# Side-chain replacements in a minibinder against KdsC

The target was 3-deoxy-D-manno-octulosonate 8-phosphate phosphatase KdsC from Negativicoccus succinicivorans.

Target sequence: MADIKKLKLLVFDVDGTLTPATIEIGNDGELAKSFSVRDGLAMALAPYAGLKIALLTGRSSKITQHRGEELKVAFCRQGVQNKVAELSQIIAEEGWSWEEIGYMGDDLNDLGVLARVGFAAAPADAALEVQDCADWIASRNGGDGAAREWIEMVLKAQGRWDELVQFYKNQSSEESV

Starting binder sequence: SEEAYEEFREEAEAILAEAEESGSGDFDEYLEEILDAFLDFEDRNDEEYEPAAAQLILEAWLRIEELEEAAQ

The two are predicted to dock like this:
């Protein structure tokens, strides 16, 4: 049984997970990616609650690089041919275990890593085989809040959402003796 | 720095005030402006005010979502 409370890193595929399942392609390659601002907000806030974020994708894109940099994700790995091998390196370097890793993906090329992580998640419009493999399926589609939904659920389950709210209440109290 | 945090706080509150006064508009744009302000604050801050800024952006985010639901 997957243990949400052990998760330290949430890893996301990009195309079809952080973006819709469509790709805009021109003569010179990919034209654009459409990211959800609400996913971005959740990904930017998660580190402050102790939950690290990674992007892990087989495709290489300057757009993905820019998004990962602006959100200051802990890891942004592109051009990855073997997602399990790449994630194994991160896990070893950080001293983590597979039980401490969550992964959200949407298509058949994610099945190997989804079978290995401690928590497998999928957006609502993921391939049926991915949905069958997932521990949890979002109610929202990829690129439309699925990542935000998962991050919020994990932080709430870990009690970290309440810690953010509690810190604010303490800071609003300026009484001291 | 305290100066960076105060600039972020003032910008976030101005965005919220605009969203509250309009009661409509493009709520994704308000959220994007708030996120951009937070990311800019992070670039200029020495970690001291980051927890306070994170809570402020969370409250602003939830408040804008409430306005969005009310407008539907």
């Amino acid at each position: 049984m997957a243990d949400i409370k052990k998760l330290k890193l949430l890893v996301f595929d990009v195309d079809g997970t952080l973006t819709p399942a469509t790709i805009e392609i021109g003569n010179d390659g990919e034209l654009a990616k459409s990211f959800s601002v609400r996913d971005g907000l959740a990904m930017a806030l998660a580190p402050y609650a102790g939950l690290k974020i990674a992007l892990l994708t087989g495709r290489s894109s300057k757009i993905t690089q820019h998004r990962g940099e602006e959100l200051k994700v802990a890891f942004c790995r592109q051009g990855v041919q073997n997602k399990v091998a790449e994630l194994s390196q991160i896990i070893a370097e950080e001293g983590w275990s597979w039980e401490e890793i969550g992964y959200m993906g949407d298509d058949l090329n994610d099945l190997g890593v989804l079978a290995r992580v401690g928590f497998a998640a999928a957006p609502a419009d993921a391939a049926l085989e991915v949905q069958d493999c997932a521990d949890w399926i979002a109610s929202r589609n990829g690129g439309d809040g699925a990542a935000r939904e998962w991050i919020e659920m994990v932080l709430k389950a870990q009690g970290r959402w309440d810690e953010l709210v509690q810190f604010y209440k303490n800071q609003s109290s300026e009484e001291s003796v | 720095s305290e100066e960076a945090y105060e600039e972020f706080r003032e910008e976030a509150e101005a965005i919220l005030a605009e969203a509250e006064e309009s009661g409509s508009g493009d709520f994704d744009e308000y959220l994007e402006e708030i996120l951009d302000a937070f990311l800019d604050f992070e670039d200029r801050n020495d970690e001291e005010y980051e927890p306070a800024a994170a809570q402020l952006i969370l409250e602003a985010w939830l408040r804008i979502e409430e306005l969005e639901e009310a407008a539907q």

All structures and binding outcomes here were computed, with no affinity measurements behind them.

## Proline 51 to tyrosine

The starting binder was the first template. In its third helix, Pro51, which lay against target Phe167, was changed to tyrosine. This design was predicted to be the stronger binder and became the template. Tyr51 reached target Leu164 as well as Phe167, and binder Leu56 met target Tyr168. The aromatic ring probably covered more of this hydrophobic patch.

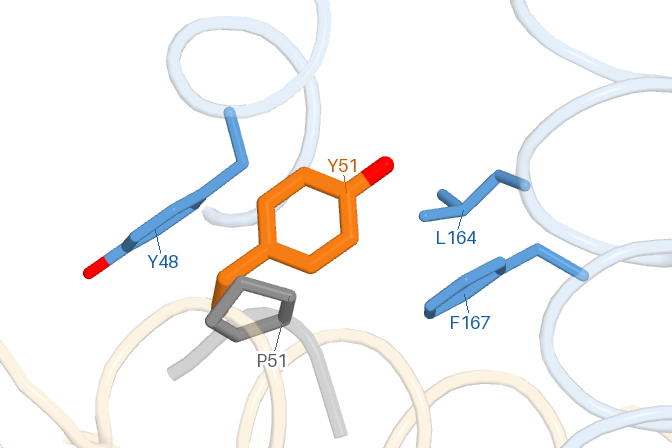
Proline 51 (gray) to tyrosine (orange), with target Tyr48, Leu164 and Phe167 in blue. The close-ups each come from a single predicted structure, whose polar contacts are dashed; some don't hold up in repeat predictions, and the text doesn't count them.

## Glutamine 55 to leucine

One turn along, Gln55, which touched target Leu164, Phe167 and Tyr168, became leucine. The replacement was computed to be unfavorable for binding and was dropped. Leu55 retained only Tyr168, which binder Leu56 and Glu59 no longer packed against. Although hydrophobic, the branched side chain may have fitted this space poorly.

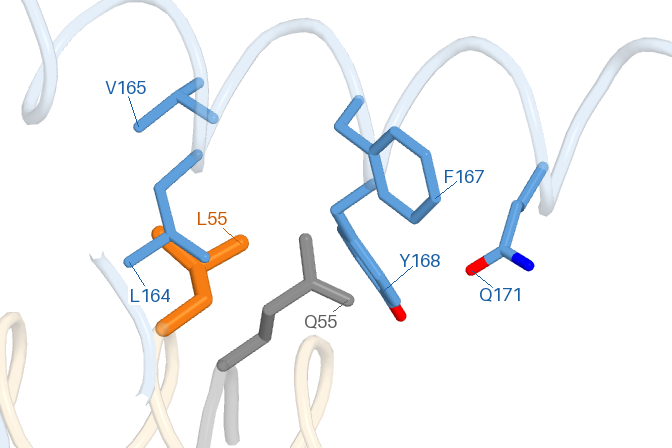
Glutamine 55 to leucine, with target Leu164, Phe167 and Tyr168.

## Tryptophan 61 to leucine

Trp61 in helix 3 spanned target Leu41, Ala42, Leu45, Arg148 and Trp161. With leucine there, engagement was expected to be impaired, so the template stood. Leu61 reached only target Leu41 and Arg148, although binder Leu35 gained target Val37. Leucine's short, forked shape may have suited this site poorly.

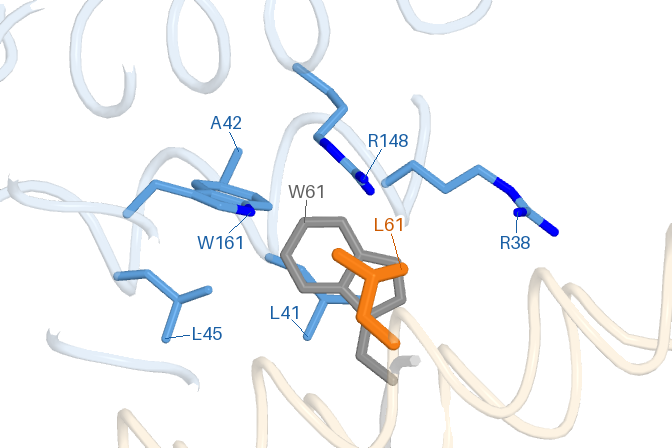
Tryptophan 61 to leucine, with target Leu41, Leu45, Arg148 and Trp161.

## Phenylalanine 38 to tyrosine

Phe38 in helix 2, which rested on target Tyr48, became tyrosine. The predicted verdict was strongly unfavorable, and phenylalanine stayed. The binder could not be placed reliably on the target, leaving no contacts to interpret. Possibly the added hydroxyl would have been buried without a hydrogen-bond partner.

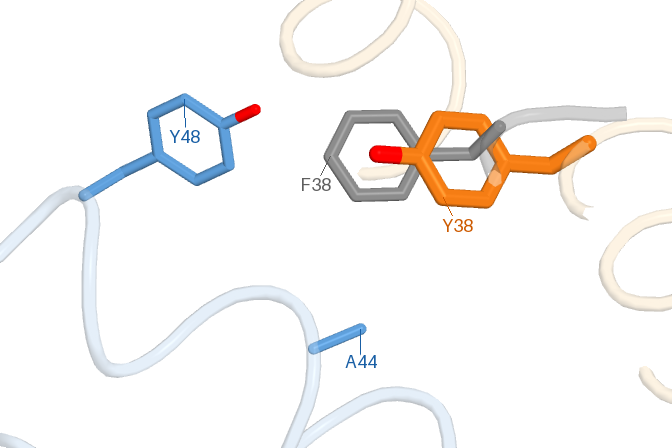
Phenylalanine 38 to tyrosine, with target Ala44 and Tyr48.

## Glutamate 50 to aspartate

Glu50 in helix 3, lying against target Tyr48, was shortened to aspartate. The design was modelled as neither appreciably stronger nor weaker, and the template was unchanged. Asp50 still met Tyr48, perhaps explaining the tolerance, although binder Gln55 and Leu56 lost target Leu164 and Tyr168, respectively.

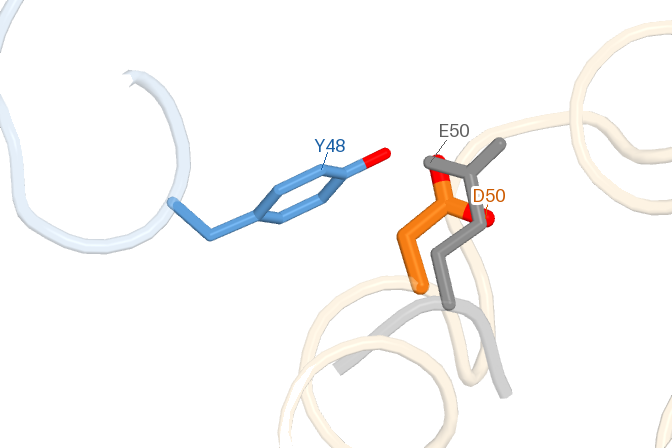
Glutamate 50 to aspartate, beside target Tyr48.

## Glutamate 42 to alanine

Glu42 in helix 2 hydrogen-bonded to target Tyr48 and formed a salt bridge with target Lys72, packing against both. Its replacement by alanine was predicted to be unfavorable and was not kept. Ala42 only grazed these partners, so the cost probably came from losing the carboxylate and the reach of its side chain.

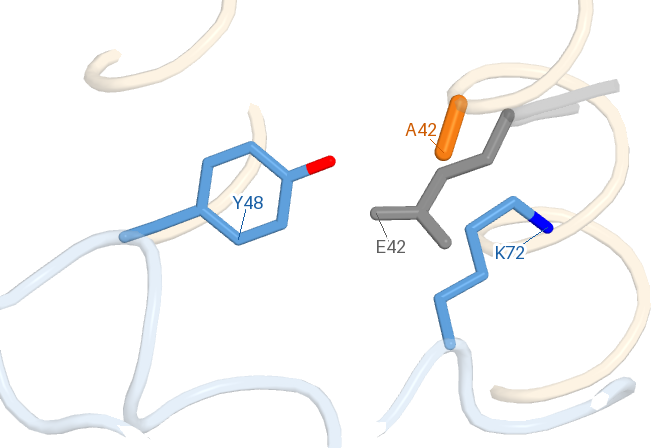
Glutamate 42 to alanine, with target Tyr48 and Lys72.

## Glutamate 59 to serine

Glu59 in helix 3 lay against target Tyr168 and hydrogen-bonded to it. With serine there, engagement was expected to be enhanced, and this design became the template.

Ser59 made no lasting target contact. Elsewhere, binder Phe38 gained target Ala44 and Leu45, and binder Gln55 exchanged packing on target Tyr168 for a hydrogen bond to the backbone of target Glu163. Binder Ile57 lost target Leu41. The smaller residue may have let the helices settle more favorably overall.

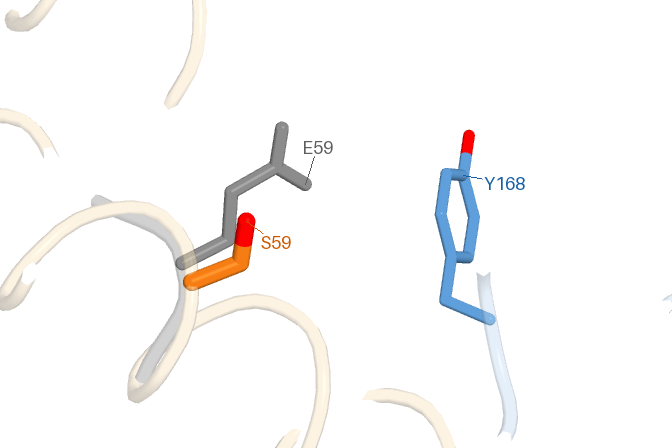
Glutamate 59 to serine, beside target Tyr168.

## Glutamate 50 to glutamine

Binder Glu50, still against target Tyr48, became glutamine. The computed verdict was unfavorable, and glutamate stayed. Gln50, similar in size but uncharged, touched the same tyrosine, so the contacts did not explain the result.

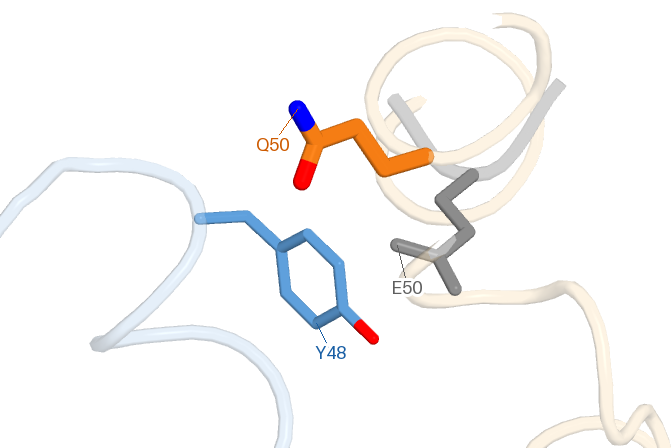
Glutamate 50 to glutamine, beside target Tyr48.

## Tryptophan 61 to methionine

Binder Trp61, now touching target Arg38 alongside its earlier partners, became methionine. The design was predicted to bind about as well as the template, which was retained. Met61 touched only target Leu41 and Arg148, and binder Phe38 lost target Leu45. Leucine had reached the same partners on an earlier template yet fared worse, suggesting that flexible, unbranched methionine fitted them more comfortably.

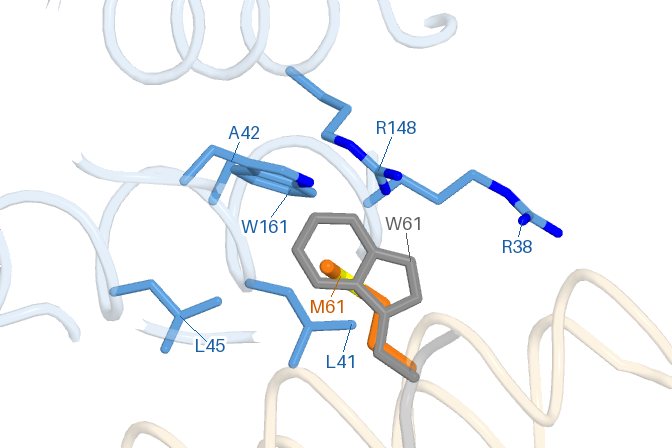
Tryptophan 61 to methionine, with target Arg38, Leu41, Arg148 and Trp161.

## Leucine 35 to phenylalanine

Leu35 in helix 2 sat against target Gly40 and Leu41. Its replacement by phenylalanine was modelled as highly unfavorable and was discarded. No dependable bound arrangement emerged. Glycine lets a neighboring helix approach closely, and there may have been too little room for a rigid ring.

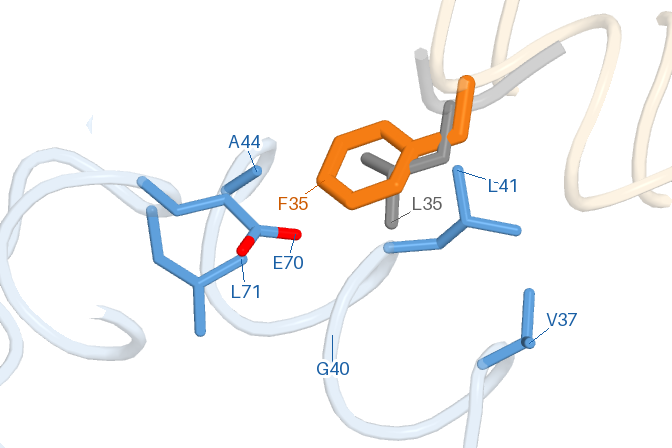
Leucine 35 to phenylalanine, with target Gly40, Leu41 and Leu71.

## Glutamine 55 to alanine

Binder Gln55 now bonded to the backbone of target Glu163 and touched target Leu164 and Phe167. With alanine there, engagement was expected to be enhanced, and the replacement was carried forward.

Ala55 gave up the hydrogen bond but contacted target Leu164, Phe167 and Tyr168, while binder Tyr51 and Ala52 both picked up Phe167. A small, helix-favoring residue probably allowed a snugger fit than either glutamine or leucine.

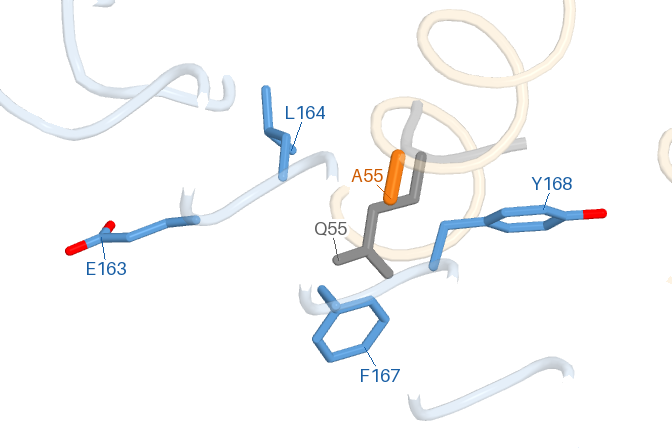
Glutamine 55 to alanine, with target Glu163, Leu164, Phe167 and Tyr168.

## Glutamate 50 to glutamine on the Ala55 template

Binder Glu50, resting on target Tyr48, was again changed to glutamine. The predicted verdict was neutral, and the template stood. Gln50 kept that contact, and binder Trp61 gained target Arg38. The contacts offered no clear reason why the earlier penalty had disappeared.

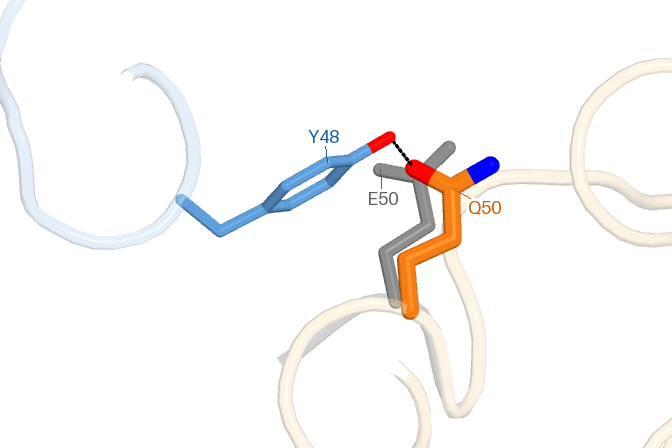
Glutamate 50 to glutamine, with target Tyr48.

## Leucine 35 to valine

Binder Leu35, now nestled among target Val37, Gly40, Leu41 and Leu71, became valine. This design was computed to be a much weaker binder and was set aside. Val35 reached only Leu41, and binder Leu31 lost target Val37 and Leu41. Together with the phenylalanine result, this suggested a site closely matched to leucine in size and shape.

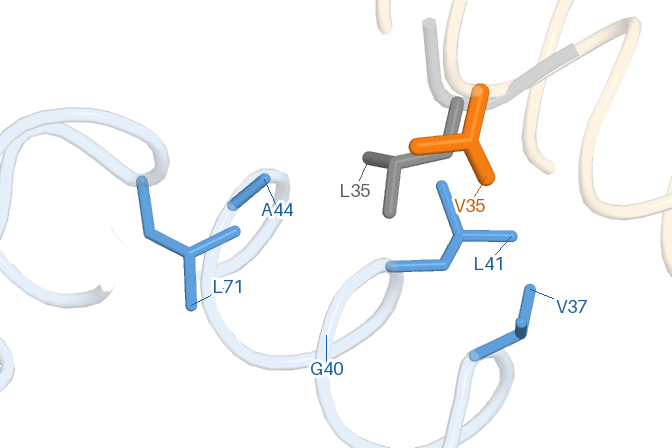
Leucine 35 to valine, with target Val37, Gly40, Leu41 and Leu71.

## Leucine 39 to alanine

Leu39 in helix 2 leaned on target Glu70 and Leu71. Its replacement by alanine was predicted to be very unfavorable, so leucine remained. Ala39 merely brushed target Glu70 and Lys72. Binder Glu42 lost its salt bridge to Lys72, and binder Asp36 came near the likewise negative Glu70. Leucine probably both supplied hydrophobic packing and kept the surrounding charges aligned.

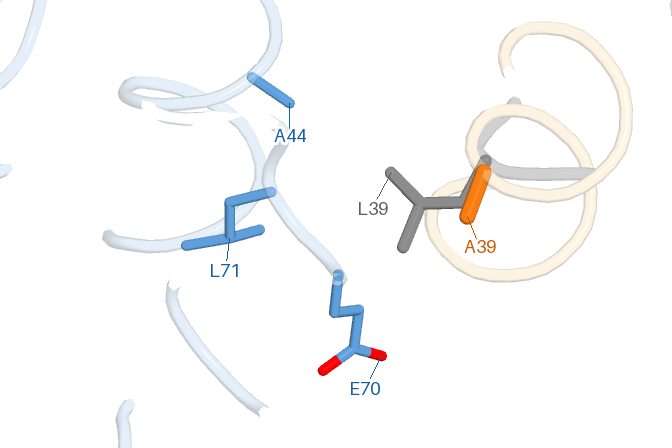
Leucine 39 to alanine, with target Ala44, Glu70 and Leu71.

## Tryptophan 61 to methionine on the Ala55 template

Binder Trp61 covered target Leu41, Ala42, Leu45, Arg148 and Trp161. With methionine there, engagement was expected to be enhanced, and this design became the template.

Met61 again touched only Leu41 and Arg148. This time, however, binder Ala54 and Ile57 gained target Leu45, and Glu13 in the binder's first helix hydrogen-bonded to target Tyr168. The two methionine designs differed only at position 55, so alanine there may have let the binder settle closer once the bulky indole was gone.

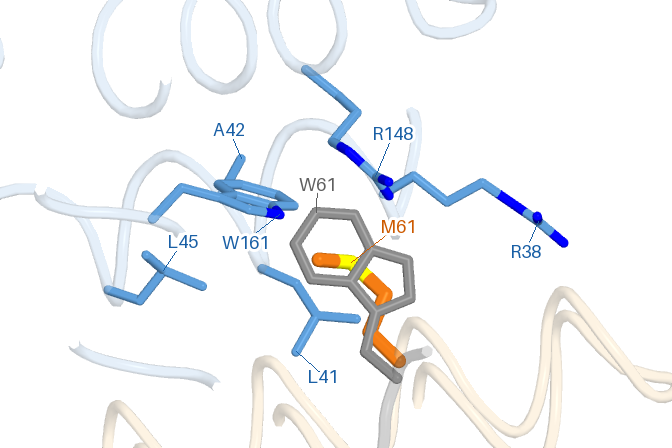
Tryptophan 61 to methionine, with target Leu41, Leu45, Arg148 and Trp161.

## Alanine 52 to lysine

Ala52 in helix 3, which touched target Phe167, became lysine. The modelled verdict was unfavorable, and alanine stayed. Lys52 kept Phe167, reached target Gln171 and formed a salt bridge with target Glu175, while binder Tyr51 gained target Tyr48. However, binder Tyr5 and Glu13 lost their hydrogen bonds to target Gln171 and Tyr168, and binder Ala54 lost target Leu45. The new ion pair apparently could not repay those losses.

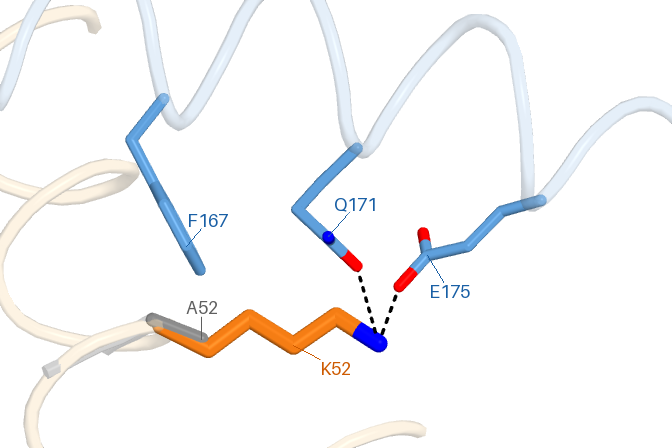
Alanine 52 to lysine, with target Phe167, Gln171 and Glu175.

## The combined replacements

The best design had this sequence: SEEAYEEFREEAEAILAEAEESGSGDFDEYLEEILDAFLDFEDRNDEEYEYAAAALILSAMLRIEELEEAAQ

It combined proline 51 to tyrosine, glutamine 55 to alanine, glutamate 59 to serine and tryptophan 61 to methionine, all in helix 3. It was predicted to bind far better than the starting binder, with a confidently modelled interface.

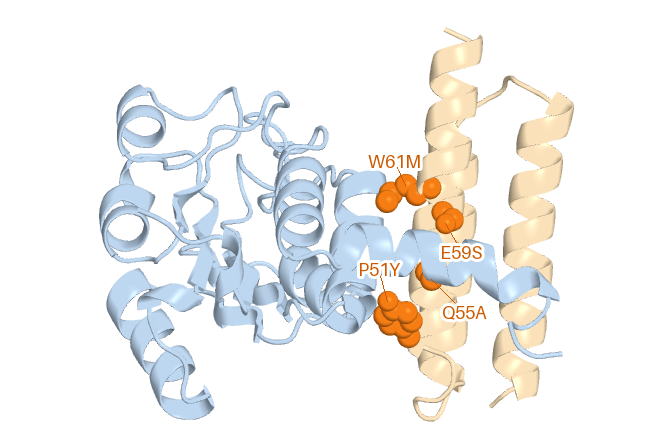
The final complex, with the target pale blue, the binder pale orange and the replaced side chains as orange spheres.

## What the predictions favored against KdsC

On binder helix 2, the predictions favored closely fitted side chains: Leu35 against target Gly40, Leu41 and Leu71, Phe38 against target Ala44 and Tyr48, and Leu39 against target Glu70 and Leu71. They also favored Glu42, paired with target Tyr48 and Lys72. Binder Asp28, Glu65 and Glu68 formed salt bridges with target Arg38, though these positions were never varied.

On helix 3, they favored an aromatic Tyr51 and small residues at 52, 55 and 59, facing the target's Leu164, Phe167 and Tyr168 patch. Flexible Met61 was preferred once Ala55 was present, while neither replacement of Glu50 helped.

The predictions argued most strongly against resizing binder Leu35, adding a hydroxyl to Phe38 or truncating Leu39. They also disfavored alanine at 42, lysine at 52, and leucine at 55 or 61.